The target is the sulfurtransferase TusA.

Target sequence: MTTTKLDLTGLKCPLPALKTRKALKSVTPGDFLEVHCTDPLSVIDIPNLIRETGDKVEITERSDARIVFLIEKTNGTIDKSNNASPRT

Starting antibody Fv, numbered sequentially along each chain: VH: QVQLVQSGAEVKKPGASVKVSCKGSGYIFSDYNLHWVRQAPGQRLEWIGEIYTRIGKAKYNQKFKGRVTLTVDISASTAYMELSSLRSEDTAVYYCARIFISPSEGSGEDIWGQGTLVTVSS VL: DVVMTQSPLSLPVTPGEPASISCRSSQSLVFLDGNTYLNWYLQKPGQSPQLLIYGVSNRASGVPDRFSGSGSGTDFTLKISRVEAEDVGVYYCMQNLQSPYTFGQGTKVEIK

The two are predicted to dock like this:
């Protein structure tokens, strides 16, 4: 179980979500991507992206300096079975 | 000013457990993650793990295979590291650290606790 | 785990002279964000470690400009243009791209 860093601080919408999507392609299921952002819109864009990919996301830091997302890569085929994963 | 203050030195026997505390002040504790790092005498620094203080979730160096537990008490602005089944090779100085590195923004700073010597002797 | 290897492990220096420390990683520290996740720490005698250089070449706050970092991919160098007595201690390279984060063996810099 490995966590890899992705430093997207200073980037603005839409770049944080685009680069996160690209980086997630290289993350093995069961591993994590730790995404560092400064754009306030990232609190909308990153969770929306992760809902779309079917992975899991939590905000682990939120301060004036940055916002950090911890993304768990799940099996990309899990949501094809019979479970919707509505946002709660 | 931002500070991390650790609990005092410990002497333990093999097989015992130790719990080291790390109290943060001068900042909002749940805004930053904390790392734990140790250094045995004459040896390199070794990363133990990281506690995501906001959510209480921890990541561990697999080397410690369930012997280490990282916890946090946000209301007390204090993080804890507990190491069980102590061996003589666990003798080391244990540090907590707040690490803030953002190369893309050109920001890099860290705050280290003063270290806690844990001695394991038979 | 990413293995970090430093050379030399011991570096006696004459005050006022340059010093150079090499660090190699077992895999590339460059990620898709274009960043390189290589940092340098200094541990002075009896003290906690302190961040010196981050992201290969960026000096941490308060670090004198006689310290510089360079390198790419898997090969990195820390240079001190003119060593001062306060620079003695153990220098560590460290990678923070992938957990577990790992340090080099350390390079002990001392005045000869």
């Amino acid at each position: 179980m490995t966590t890899t860093k992705l430093d997207l601080t200073g980037l603005k919408c839409p770049l944080p979500a685009l680069k996160t999507r690209k980086a997630l392609k290289s993350v093995t299921p069961g591993d994590f991507l730790e995404v560092h952002c400064t754009d306030p819109l990232s609190v909308i864009d990153i969770p929306n992206l992760i809902r779309e990919t079917g992975d899991k996301v939590e905000i682990t830091e939120r301060s004036d300096a940055r916002i950090v997302f911890l993304i768990e890569k799940t099996n990309g085929t899990i949501d094809k079975s019979n479970n919707a994963s509505p946002r709660t | 000013q931002v500070q991390l203050v650790q609990s005092g030195a410990e002497v333990k026997k093999p097989g015992a457990s130790v719990k080291v505390s790390c109290k943060g002040s001068g900042y909002i504790f749940s805004d930053y993650n904390l790392h734990w790092v140790r250094q045995a005498p004459g040896q390199r620094l070794e990363w133990i793990g990281e506690i995501y203080t906001r959510i209480g979730k921890a990541k561990y160096n697999q080397k410690f295979k369930g012997r280490v537990t990282l916890t946090v008490d946000i209301s007390a602005s204090t993080a804890y590291m507990e190491l069980s089944s102590l061996r003589s090779e666990d003798t080391a100085v244990y540090y907590c650290a707040r690490i803030f590195i953002s190369p893309s923004e050109g920001s890099g700073e860290d705050i280290w606790g003063q270290g806690t010597l844990v001695t394991v002797s038979s | 785990d990413v293995v970090m290897t430093q050379s030399p492990l011991s570096l006696p220096v004459t005050p006022g002279e340059p010093a150079s420390i090499s660090c190699r990683s077992s895999q590339s520290l460059v990620f898709l964000d274009g960043n390189t996740y290589l940092n340098w720490y200094l541990q002075k005698p009896g003290q906690s470690p302190q961040l010196l250089i981050y992201g290969v070449s960026n000096r941490a706050s308060g670090v004198p400009d006689r310290f510089s970092g360079s390198g790419s991919g898997t090969d990195f160098t820390l240079k001190i243009s003119r060593v001062e007595a306060e620079d003695v201690g153990v220098y560590y390279c460290m990678q923070n791209l992938q957990s577990p984060y790992t340090f080099g063996q350390g390079t002990k810099v001392e005045i000869k």

All structures and binding effects described here are predictions, not experimental measurements.

## Light-chain N35T

Light-chain N35T leaves predicted affinity about the same. Asn35 hydrogen-bonds to the backbone of target Asp7, which threonine only grazes. Other binder residues also hold that backbone, perhaps making this bond dispensable. The starting design remains the incumbent, the best so far.

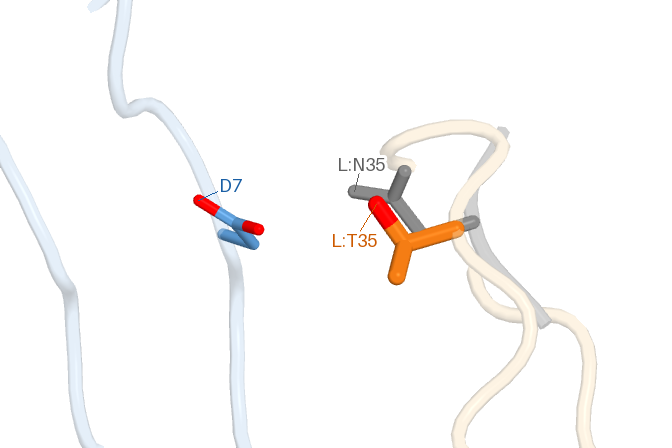
Light-chain N35T beside target Asp7, with the old side chain in gray, the new one in orange and the target in blue. In every panel, a dashed line is a polar contact in that particular model; a bond that most other predictions lack is treated as absent in the text.

## Heavy-chain R54N + light-chain N96Y

Heavy-chain R54N + light-chain N96Y brings a large predicted loss. Arg54 rests against target Ile59 and Thr60, which the shorter asparagine hardly reaches. Tyr96 makes fuller contact with target Lys5, but heavy-chain Ser104 loses a backbone hydrogen bond to target Asp7. Neither change can be blamed individually.

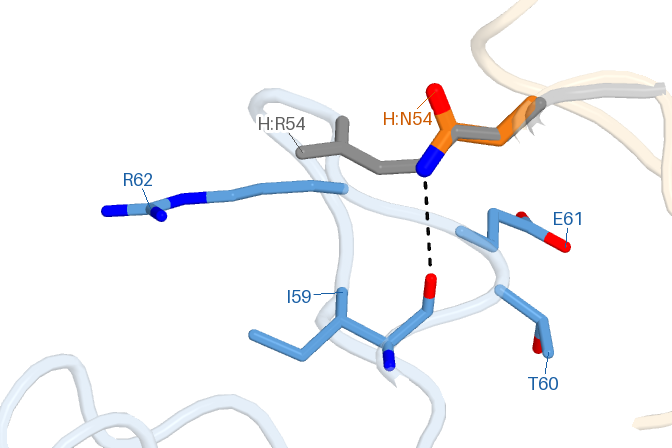
Heavy-chain R54N near target Ile59, Thr60, Glu61 and Arg62.

## Heavy-chain Y52I

With heavy-chain Y52I, the modelled interaction gets weaker. Tyr52 hydrogen-bonds to target Glu34 and lies against Thr60 and Leu70. Isoleucine keeps only the Thr60 contact, and the binder sits differently, suggesting that tyrosine's broad ring and hydroxyl help set its position.

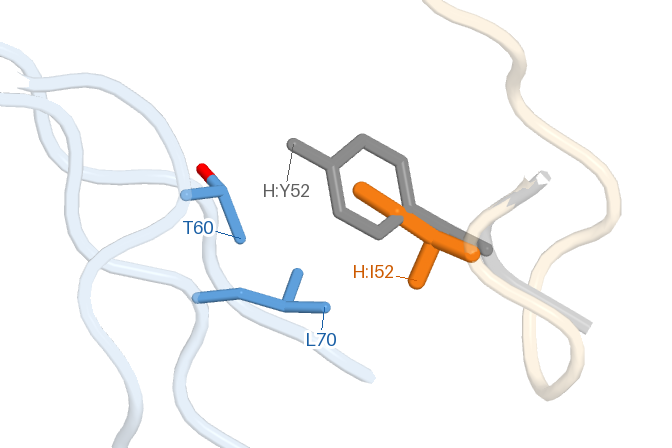
Heavy-chain Y52I near target Thr60 and Leu70, with the old binder overlaid on the new pose.

## Light-chain D33V

Light-chain D33V is predicted to be harmless but no improvement, so the incumbent stays. Asp33 touches target Leu6 and hydrogen-bonds to the Asp7 backbone, whereas valine leans on target Lys19. Light-chain Asn35 switches from Asp7's backbone to its side chain. The new contacts may offset those lost.

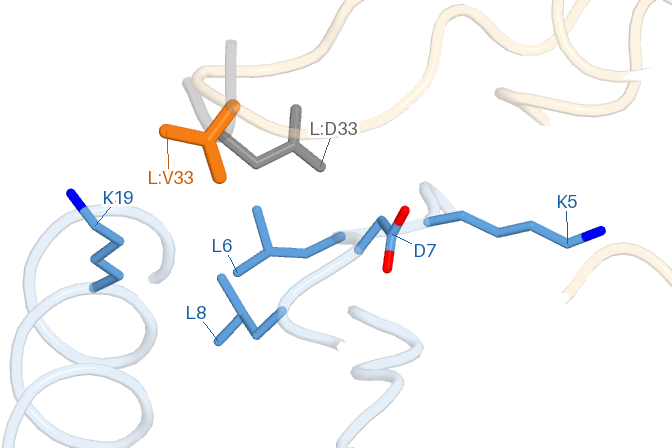
Light-chain D33V among target Leu6, Asp7 and Lys19.

## Light-chain Q98Y

Predicted affinity decreases with light-chain Q98Y. Gln98 sits against target Thr2, while tyrosine moves to Thr4, and light-chain Leu97 loses its own contact there. The bulky ring seems to displace a neighbour rather than extend the interface.

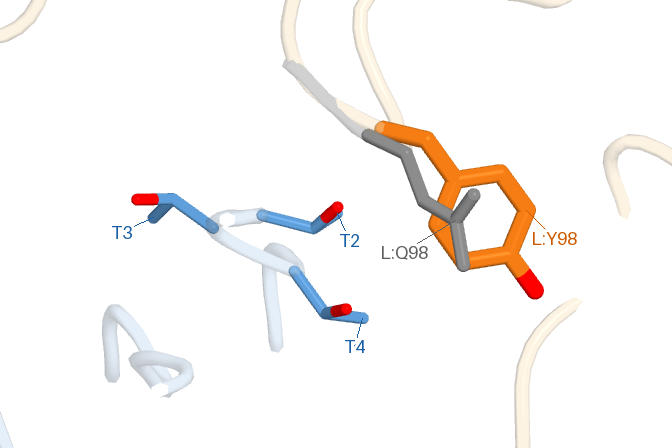
Light-chain Q98Y alongside target Thr2, Thr3 and Thr4.

## Heavy-chain N33R

Heavy-chain N33R is predicted to be very harmful. Asn33 touches target Glu61. Arginine instead forms a salt bridge with target Glu58 and a hydrogen bond to the Ile59 backbone, but in a different binding pose. These bonds look attractive, yet the long side chain probably does not fit the original arrangement.

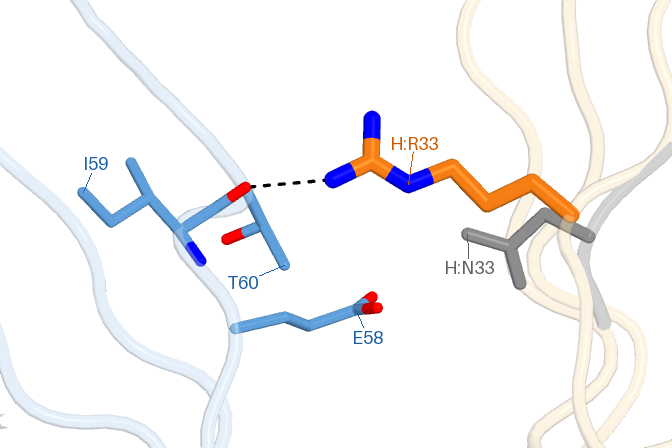
Heavy-chain N33R near target Glu58, Ile59 and Thr60, with the old binder overlaid on the new pose.

## Heavy-chain E105Y

Heavy-chain E105Y makes little difference to predicted affinity and is not kept. Tyrosine preserves glutamate's contacts with target Thr9 and Thr38 but drops its hydrogen bond to the Gly10 backbone. In this setting, covering the two threonines may be enough.

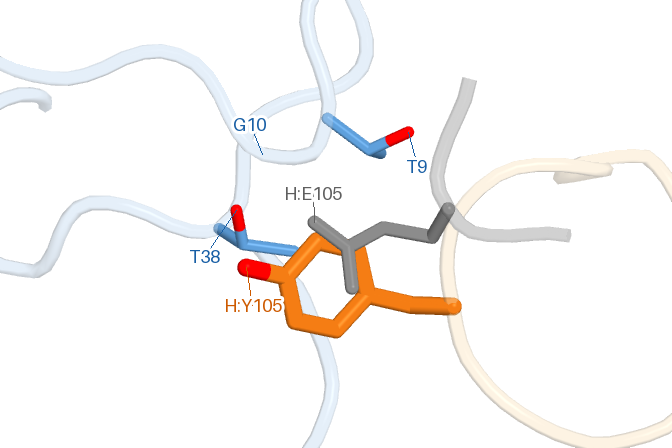
Heavy-chain E105Y beside target Thr9, Gly10 and Thr38.

## Heavy-chain Y52Q + R54K

The modelled interaction gets much weaker with heavy-chain Y52Q + R54K. The original pair covers target Glu34, Ile59, Thr60 and Leu70. The mutant cannot be placed reliably on the target, so there are no new contacts to interpret, though losing that coverage is a plausible cause.

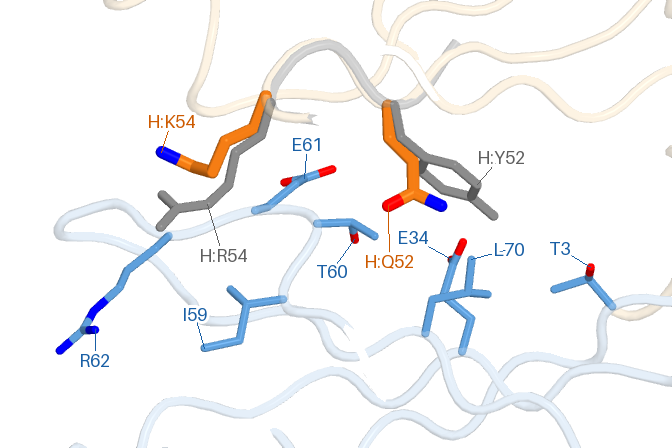
Heavy-chain Y52Q + R54K overlaid on the earlier pose, near target Glu34, Ile59, Thr60 and Leu70.

## Heavy-chain D31S + light-chain D33R

Predicted affinity decreases sharply for heavy-chain D31S + light-chain D33R. Asp31 rests on target Ser63, which serine only brushes. Arg33 finds no stable partner, giving up aspartate's contacts with target Leu6 and Asp7. Both chains lose some hold, and their shares of the effect cannot be separated.

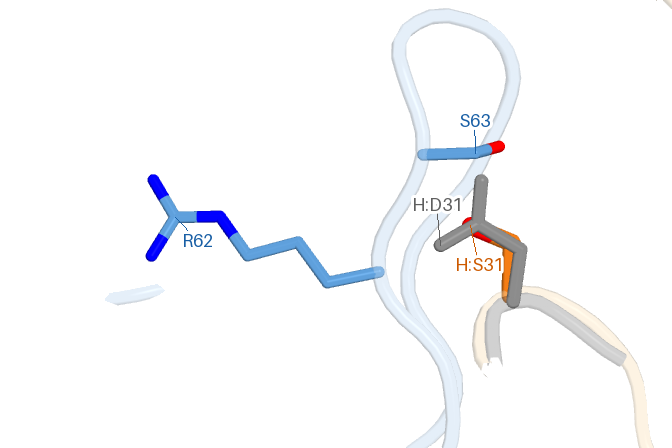
Heavy-chain D31S beside target Arg62 and Ser63.

## Light-chain F31D

Light-chain F31D gives a predicted gain and becomes the incumbent. Phe31 nestles among target Thr4, Lys5, Leu6, Ala23 and Leu33. Aspartate retains only Leu6 but adds a hydrogen bond to the Asp7 backbone. Meanwhile, light-chain Asp33 leaves target Leu6 and Asp7 to touch Leu8 and form a salt bridge with Lys19. This polar arrangement apparently outweighs the lost hydrophobic contact.

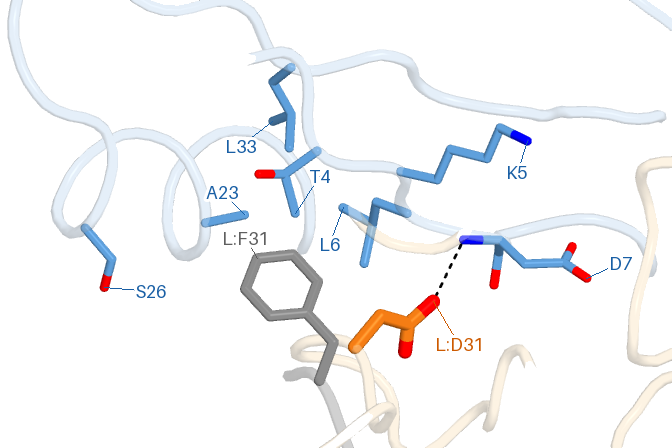
Light-chain F31D among target Thr4, Lys5, Leu6, Asp7, Ala23 and Leu33.

## Light-chain S99T

Adding light-chain S99T increases predicted affinity, and the incumbent now carries F31D + S99T. Serine and threonine make the same hydrogen bonds to the backbone of target Thr3, so local contacts do not explain the gain. Threonine's branched side chain may favor the extended backbone shape that this pairing needs.

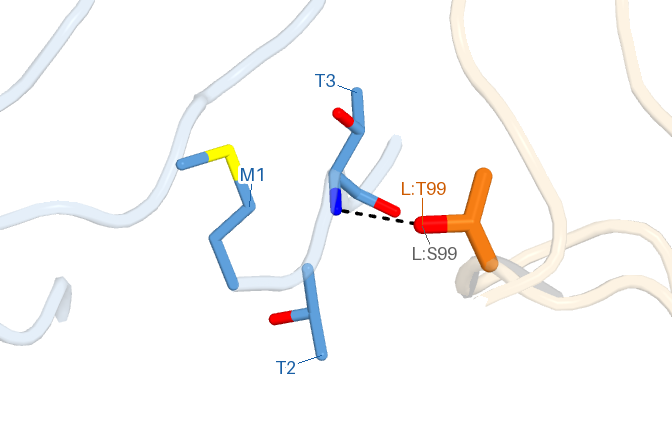
Light-chain S99T alongside target Met1, Thr2 and Thr3.

## Heavy-chain I55W

Heavy-chain I55W is predicted to be harmful. In the incumbent, Ile55 touches target Thr60, and tryptophan spreads onto Glu58 and Leu70 too. However, heavy-chain Lys57 loses its salt bridge with Glu58, and heavy-chain Arg54 its hydrogen bond to the target's Ile59 backbone. The extra surface probably fails to repay those losses.

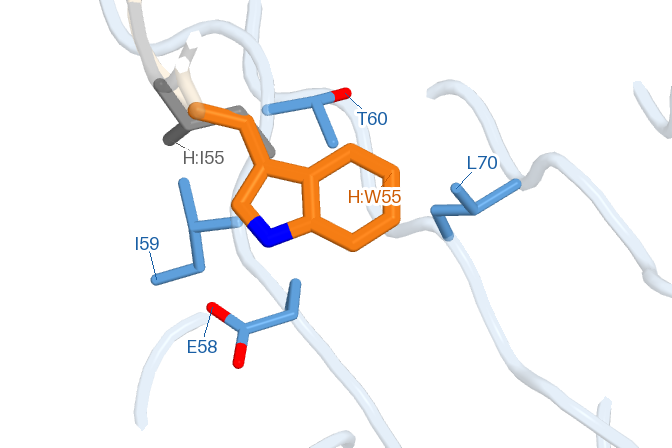
Heavy-chain I55W near target Glu58, Ile59, Thr60 and Leu70.

## Heavy-chain E105Y in a new background

Made on the current incumbent, heavy-chain E105Y produces a predicted loss. Glu105 now forms a salt bridge with target Arg66, which uncharged tyrosine trades for contact with Thr9. The starting design has no such bridge to lose, which may be why the same change is neutral there.

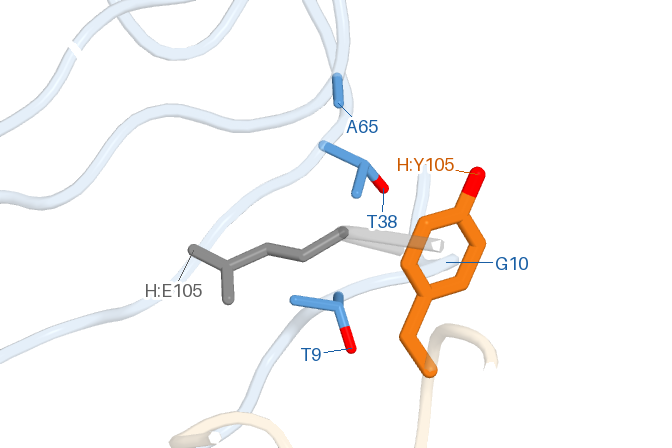
Heavy-chain E105Y near target Thr9, Gly10, Thr38 and Ala65, with the old binder overlaid on the new pose.

## Light-chain D31F + N96D

With light-chain D31F + N96D, the modelled interaction gets stronger, and this mutant becomes the incumbent. The restored Phe31 gives up the hydrogen bond to target Asp7 and regains the patch around Leu6, Ala23 and Leu33. Asp96 replaces a backbone hydrogen bond to target Lys5 with a salt bridge. That charge pairing is an appealing explanation, but N96D is never tested alone.

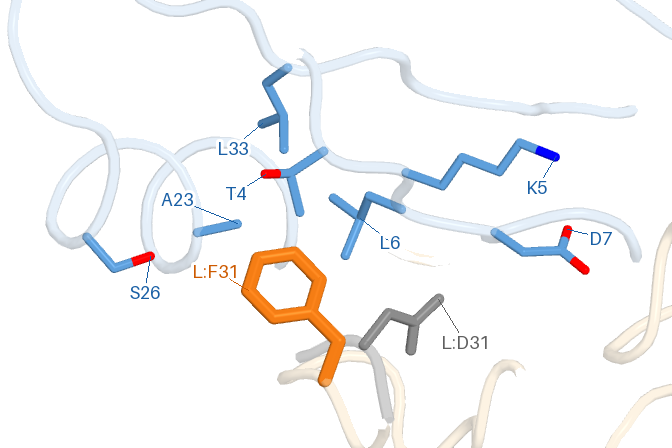
Light-chain D31F among target Thr4, Lys5, Leu6, Asp7, Ala23 and Leu33.

## Heavy-chain I55H

Heavy-chain I55H decreases predicted affinity. Ile55 now touches target Glu58 and Thr60, and histidine keeps only Thr60. Although heavy-chain Lys57 gains contact with Glu58, heavy-chain Arg54 comes off Thr60 and heavy-chain Ser102 loses its hydrogen bond to target Arg66. As with tryptophan, a ring here seems to unsettle its neighbours.

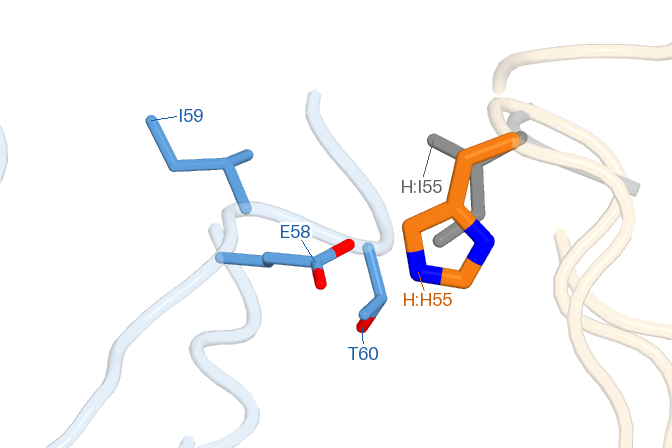
Heavy-chain I55H beside target Glu58, Ile59 and Thr60.

## The final design

The best design overall carries light-chain N96D + S99T, with light-chain Phe31 back in place. Its predicted affinity is far higher than the starting design's, and its interface is modelled with confidence.

Final sequence: VH: QVQLVQSGAEVKKPGASVKVSCKGSGYIFSDYNLHWVRQAPGQRLEWIGEIYTRIGKAKYNQKFKGRVTLTVDISASTAYMELSSLRSEDTAVYYCARIFISPSEGSGEDIWGQGTLVTVSS VL: DVVMTQSPLSLPVTPGEPASISCRSSQSLVFLDGNTYLNWYLQKPGQSPQLLIYGVSNRASGVPDRFSGSGSGTDFTLKISRVEAEDVGVYYCMQDLQTPYTFGQGTKVEIK

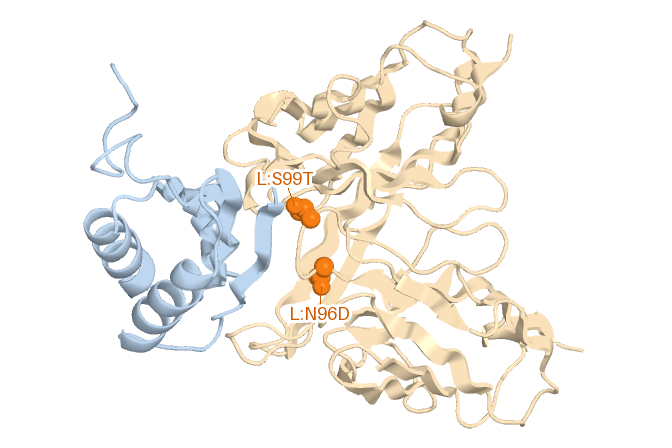
The final complex, with TusA in pale blue, the binder in pale orange and light-chain N96D + S99T as orange spheres.

## What TusA wants from a binder

The predictions favor a light chain that follows the target's N-terminal strand. Light-chain Leu97 and Thr99 pair backbone to backbone with target Lys5 and Thr3, and threonine is preferred to serine at 99. The best combination sets light-chain Asp96 against target Lys5 and light-chain Phe31 on the hydrophobic patch nearby, although aspartate at 31 does better in the starting background.

On the heavy chain, the predictions favor a compact Asn33, an aromatic Tyr52 and an aliphatic Ile55 along the target's Glu58 to Glu61 stretch, with Lys57 countering Glu58. Heavy-chain Arg54 looks worth keeping, though it is only changed in pairs, as does heavy-chain Glu105 where it can reach target Arg66.

Light-chain N35T and D33V are tolerated without predicted benefit. The changes to avoid are arginine at heavy-chain 33, loss of tyrosine at heavy-chain 52, and rings at heavy-chain 55 or light-chain 98. In these models, a larger side chain's new contacts often come at the expense of those already in place.